Substitutions in a nanobody designed against a MoaD/ThiS family protein

The target is a MoaD/ThiS family protein from Heimdallarchaeum.

Target sequence: MRVIFRLFGQLRSTLGNKAEVEIELEDKEITVLEAIEFLTKTYPELDGLLFTNKKLHSFYNIMINSKTIHHEELSTYLVTEDKTEISILPFVAGG

Starting nanobody, numbered sequentially: QVQLQESGGGLVQPGGSLRLSCAASGTDVEIGIFGWYRQAPGKERELVASIDLSDVTNYAESVEGRFTISRDNVKNTLYLQMNSLKPEDTAMYYCRDRFTGSWGQGTQVTVSS

All structures and changes in binding come from a computational model that assesses predicted interfaces; none is measured.

The first design introduces Ile33→Asn and Leu53→Arg into the starting nanobody, the initial reference. Ile33 in CDR1 and Leu53 in CDR2 both rest against target Glu37 and Lys41, and Ile33 also meets target Phe38. Predicted affinity decreases, and the model finds no reliable binding mode. Lost hydrophobic contact with Phe38 may contribute, but the two substitutions cannot be separated.

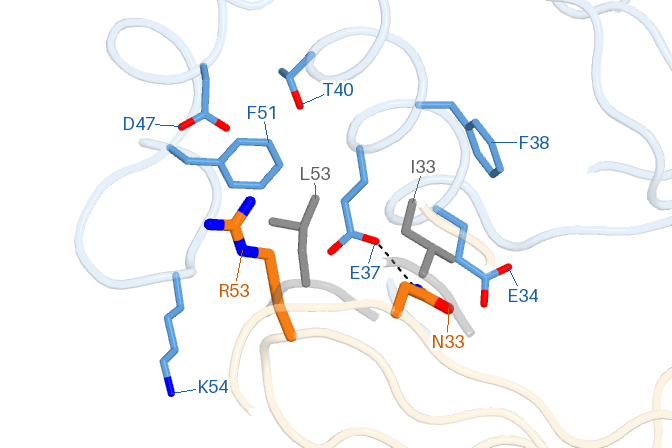
Ile33→Asn and Leu53→Arg near target Glu37, Phe38 and Asp47, with old side chains gray, new ones orange and target residues blue. The close-ups each come from a single predicted structure, whose polar contacts are dashed; some don't hold up in repeat predictions, and the text doesn't count them.

Gly32→Gln and Ser50→Lys replace small residues that only graze target Lys41 and Glu34, respectively. The design underperforms the reference in silico. Its placement is uncertain, and one or both larger side chains may crowd the interface.

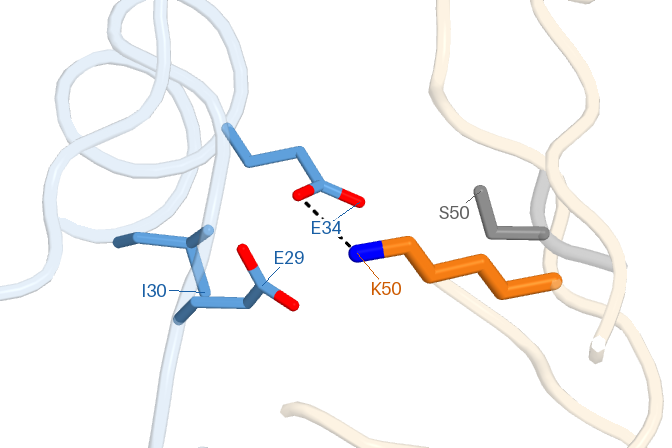
Ser50→Lys beside target Glu29, Ile30 and Glu34.

The next design combines Asp52→Glu with Phe99→Ser. Asp52 in CDR2 lies against the similarly charged target Glu37, while Phe99 in CDR3 contacts target Phe38 and Lys41. By the model, this nanobody is less likely to bind. No dependable complex emerges; lost aromatic packing and a longer acidic side chain are both possible causes.

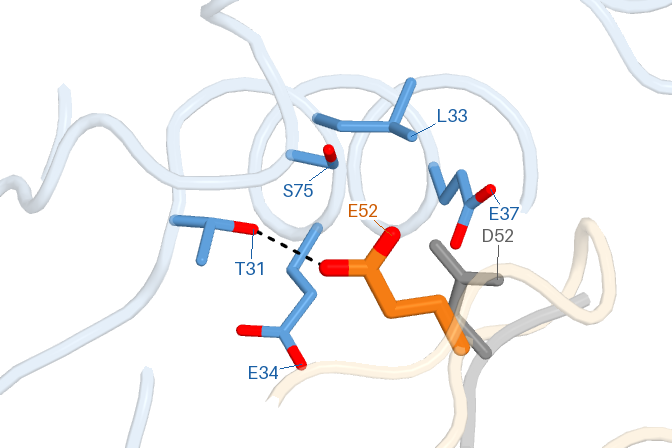
Asp52→Glu near target Glu34 and Glu37.

Asp55→Trp replaces a CDR2 residue that forms a salt bridge with target Lys54. Predicted affinity decreases. The new contacts are unresolved, but tryptophan cannot supply the charge pair, which probably accounts for part of the loss.

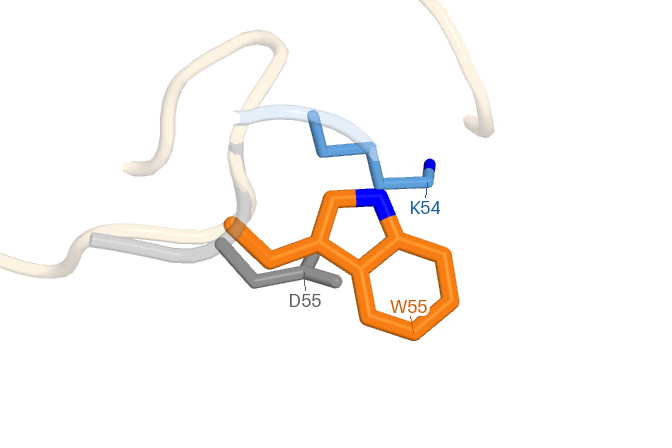
Asp55→Trp beside target Lys54.

Asp52→Glu is then tested alone, lengthening the side chain next to target Glu37. This design underperforms in silico and has no well-defined pose. The substitution is therefore unfavorable by itself, perhaps because it adds bulk while keeping a negative charge against an acidic helix.

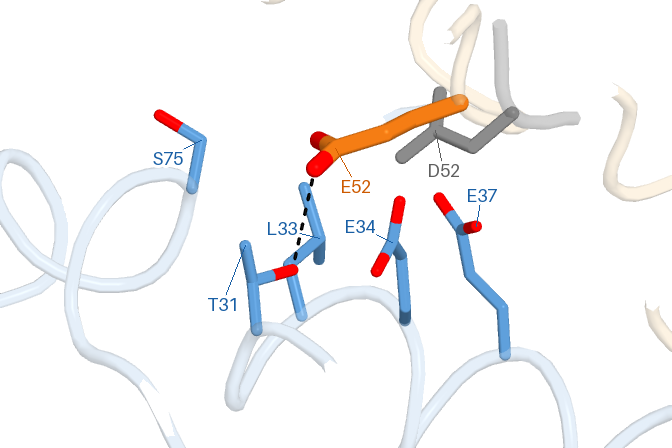
Asp52→Glu with target Thr31, Leu33, Glu34, Glu37 and Ser75.

Asn58→Phe alters a CDR2 position in marginal contact with target Thr31 and Ser75. The model rates binding as less likely than for the reference. Without a trustworthy structure, the contacts offer no explanation.

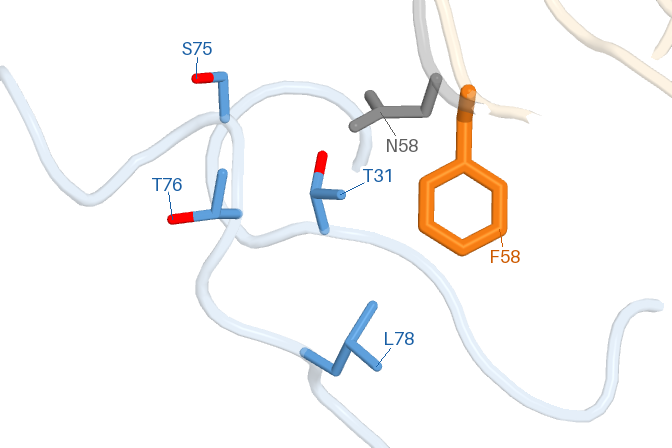
Asn58→Phe near target Thr31, Ser75 and Thr76.

Ile31→Asp and Arg96→Lys are made together. Ile31 in CDR1 has a backbone hydrogen bond to target Lys41, and Arg96 in CDR3 forms salt bridges with target Glu26 and Asp27. Predicted affinity increases, and this design becomes the reference. Both positions keep their interactions, and nanobody Leu53 and Ser54 gain backbone hydrogen bonds to target Glu37, although nanobody Asp52 now also approaches the like charge of target Glu34. An acid near Lys41 or a better-seated CDR2 may help, but neither substitution can be credited alone.

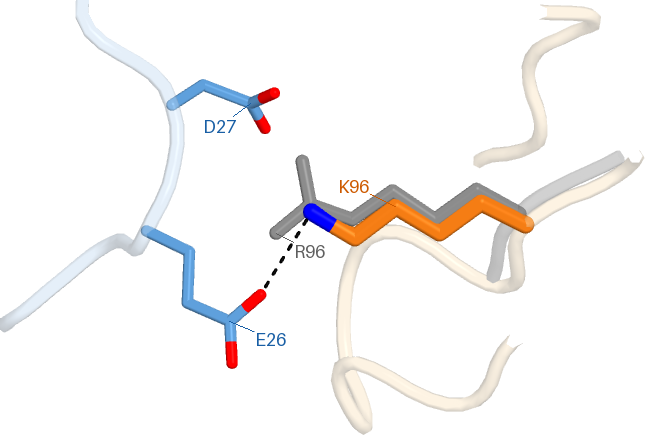
Arg96→Lys with target Glu26 and Asp27.

Asp52→Thr and Leu53→Arg change adjacent CDR2 residues, the first close to target Glu34 and Glu37, the second against target Glu37 and Lys41. The design outperforms the reference in silico and replaces it. Thr52 contacts both glutamates and hydrogen bonds to Glu37. Arg53 keeps the leucine's contacts and adds a hydrogen bond to target Thr40 and a salt bridge to target Asp47, despite lying near the positive Lys41. That lysine now also forms a salt bridge with nanobody Asp31. Reduced acidic repulsion and the added polar contacts plausibly share in the gain, which also casts suspicion on Ile33→Asn in the first design.

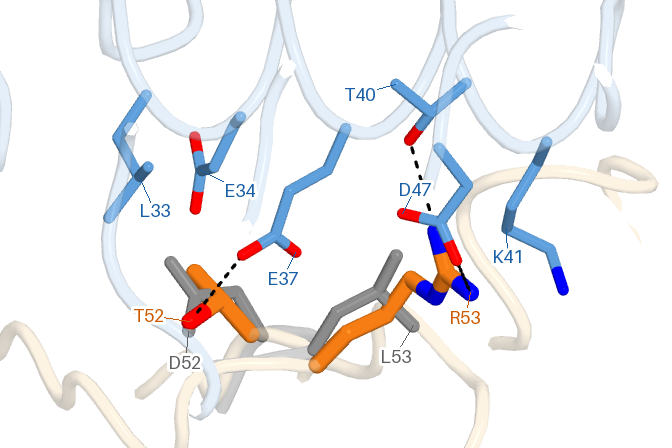
Asp52→Thr and Leu53→Arg with target Glu34, Glu37, Thr40, Lys41 and Asp47.

Thr52→Tyr places an aromatic ring where threonine meets target Glu34 and Glu37. Predicted affinity decreases sharply. The tyrosine extends to target Thr31, Leu33 and Ser75 and hydrogen bonds to Thr31 instead of Glu37. Meanwhile, nanobody Ile33 loses contact with target Lys41, and nanobody Ser54 loses its hydrogen bond to the backbone of target Lys54. The ring appears to gain its contacts by displacing its neighbors.

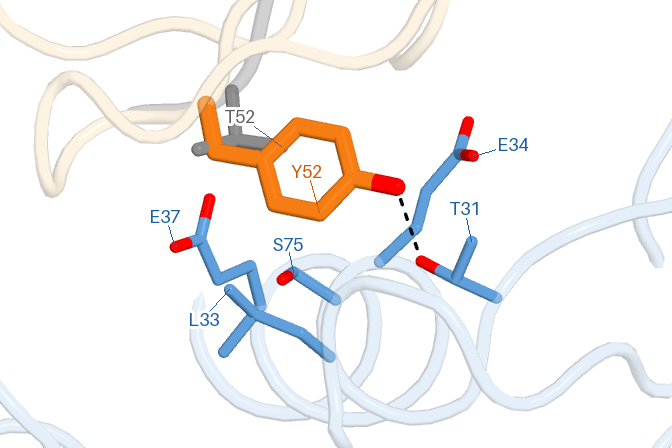
Thr52→Tyr among target Thr31, Leu33, Glu34, Glu37 and Ser75.

Phe34→Met changes a CDR1 residue with no persistent contact to the target. By the model, the design is more likely to bind, and it becomes the reference. Methionine makes no consistent contact either, so the interface does not explain the gain; an indirect effect on loop conformation is possible.

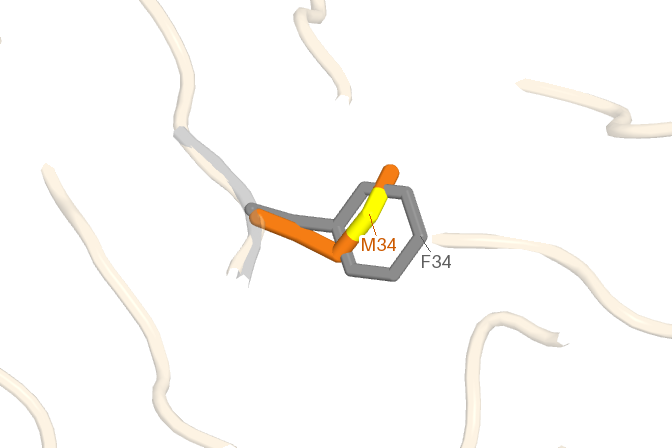
Phe34→Met, with no target residue close enough to be drawn.

Thr52→Tyr is next paired with Gly101→His. Thr52 lies against target Glu34 and hydrogen bonds to target Glu37, while Gly101 in CDR3 just brushes target Glu26. The design underperforms by a wide margin in silico and cannot be placed reliably. The earlier tyrosine result suggests that this substitution could suffice, leaving the histidine's effect unknown.

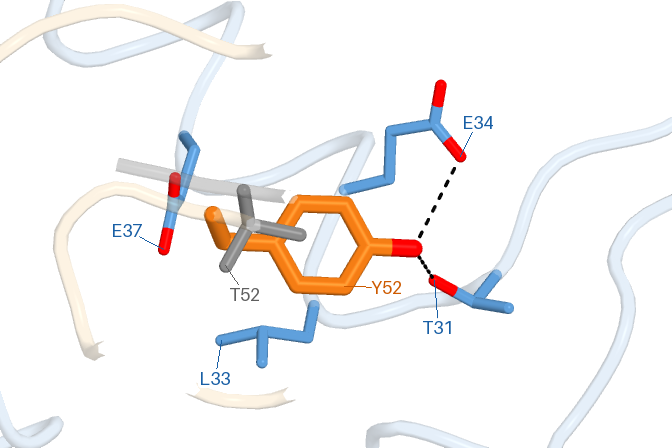
Thr52→Tyr near target Thr31, Leu33, Glu34 and Glu37.

Phe99→Ile exchanges the CDR3 ring that covers target Phe38, Lys41 and Thr42 for a branched aliphatic group. The model finds the nanobody much less likely to bind. Isoleucine still reaches Phe38 and Lys41 but not Thr42. Nanobody Ile33 trades contact with target Lys41 for target Glu34, and nanobody Ser54 no longer hydrogen bonds to target Lys54. Hydrophobicity alone seems insufficient here, and the ring's size or flat shape probably matters.

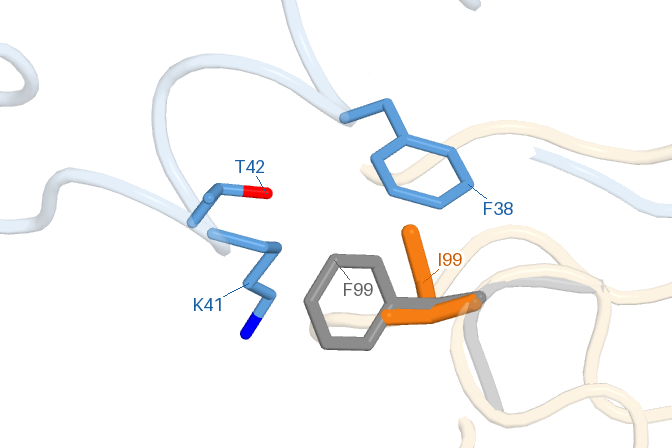
Phe99→Ile with target Phe38, Lys41 and Thr42.

Ile33→Asp and Asp55→Gly alter, respectively, the residue seated on target Glu37, Phe38 and Lys41 and the salt-bridge partner of target Lys54. Predicted affinity decreases greatly, with no credible binding mode. Either a carboxylate beside the target's glutamates or the missing charge pair could be responsible.

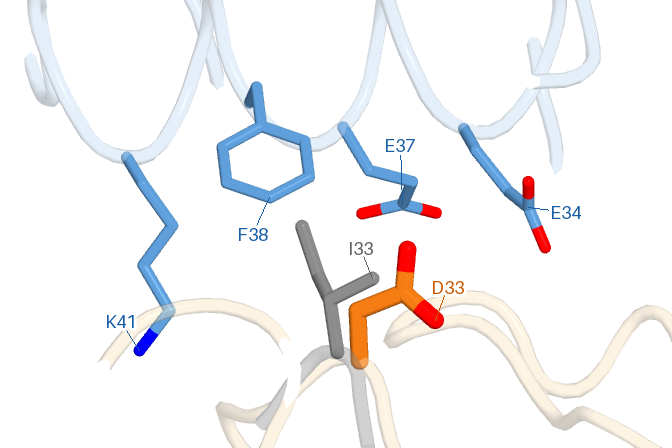
Ile33→Asp near target Glu34, Glu37, Phe38 and Lys41.

Another design carries Ser54→Thr and Arg98→His. Ser54 in CDR2 hydrogen bonds to target Glu37 and the backbone of target Lys54, and Arg98 in CDR3 forms salt bridges with target Asp27 and Glu34. In silico, the design strongly underperforms the reference. Its contacts are uncertain, but the added methyl group may crowd CDR2, and a mostly neutral histidine would poorly replace arginine's charge.

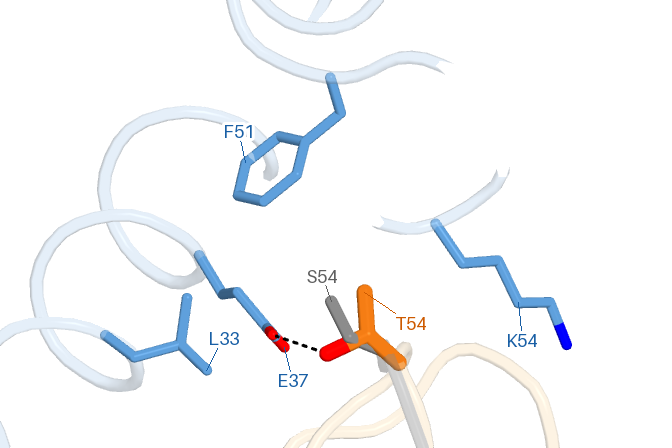
Ser54→Thr with target Leu33, Glu37, Phe51 and Lys54.

Arg98→Ile changes only the arginine that bridges target Asp27 and Glu34. Binding is far less likely, by the model. Isoleucine makes only glancing contact with target Asp27 and Phe38. Nanobody Thr52 loses its packing against target Glu34, and nanobody Asn58 loses a hydrogen bond to the backbone of target Ser75, although nanobody Val56 now touches that serine. A long, positive side chain probably anchors this acidic region.

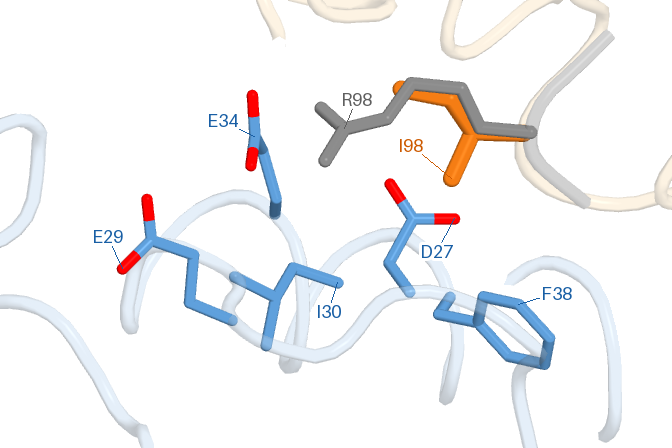
Arg98→Ile near target Asp27, Glu34 and Phe38.

Arg53→Tyr replaces the CDR2 residue that runs along target Glu37 and Lys41 to reach Thr40 and Asp47. Predicted affinity decreases markedly. Tyrosine keeps the Glu37 contacts but turns toward target Phe51 and Lys54, losing Thr40 and Lys41 and making only a hydrogen bond to Asp47. Target Lys54 now engages nanobody Glu30 and Asp31 in place of Asp55, and Asp31 gives up its salt bridge to target Lys41. This reshuffling apparently fails to compensate for the arginine's interactions.

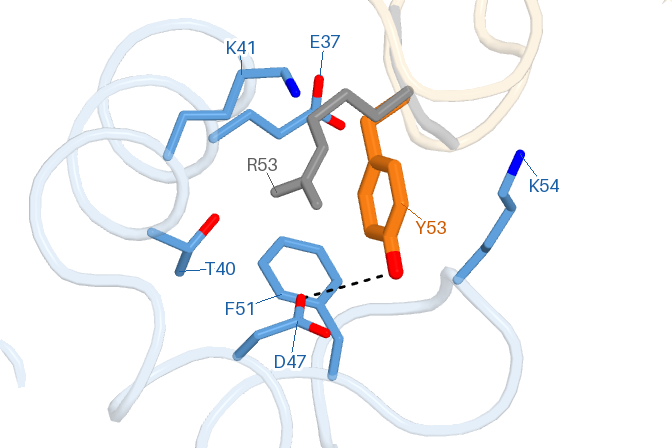
Arg53→Tyr with target Glu37, Asp47, Phe51 and Lys54.

The best design carries Ile31→Asp, Phe34→Met, Asp52→Thr, Leu53→Arg and Arg96→Lys. It far outperforms the starting nanobody in silico, and its interface is predicted with confidence.

Final sequence: QVQLQESGGGLVQPGGSLRLSCAASGTDVEDGIMGWYRQAPGKERELVASITRSDVTNYAESVEGRFTISRDNVKNTLYLQMNSLKPEDTAMYYCKDRFTGSWGQGTQVTVSS

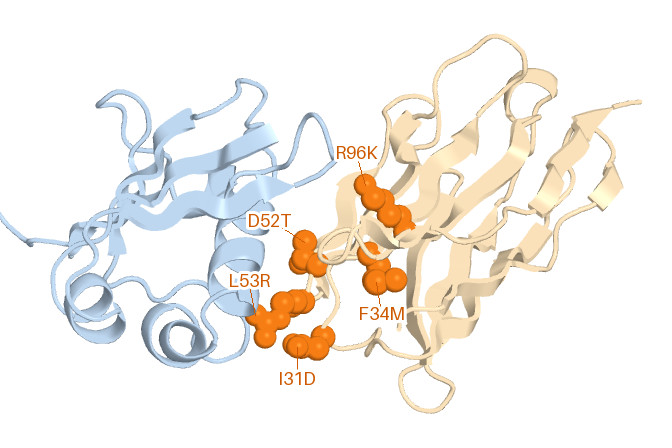
The final complex, with the target pale blue, the nanobody pale orange and side chains that differ from the start as orange spheres.

The predictions favor a binder that covers the target helix around Glu37, Phe38 and Lys41 and complements the surrounding charges. Nanobody Ile33 and Phe99 provide nonpolar packing, with an aromatic ring preferred at 99. Positive side chains suit nanobody positions 53, 96 and 98, which face target Asp47, Glu26/Asp27 and Asp27/Glu34, respectively. Aspartates at nanobody positions 31 and 55 pair with target Lys41 and Lys54. Small hydroxyl-bearing residues, nanobody Thr52 and Ser54, hydrogen bond to target Glu37, and methionine is favored at nanobody position 34 for reasons the contacts do not reveal. The model disfavors acidic or bulky residues at nanobody position 52, phenylalanine at 58, and uncharged replacements for the salt bridges at 53, 55 and 98. Polar residues at nanobody position 33 also look unfavorable, although they are tested only alongside other substitutions.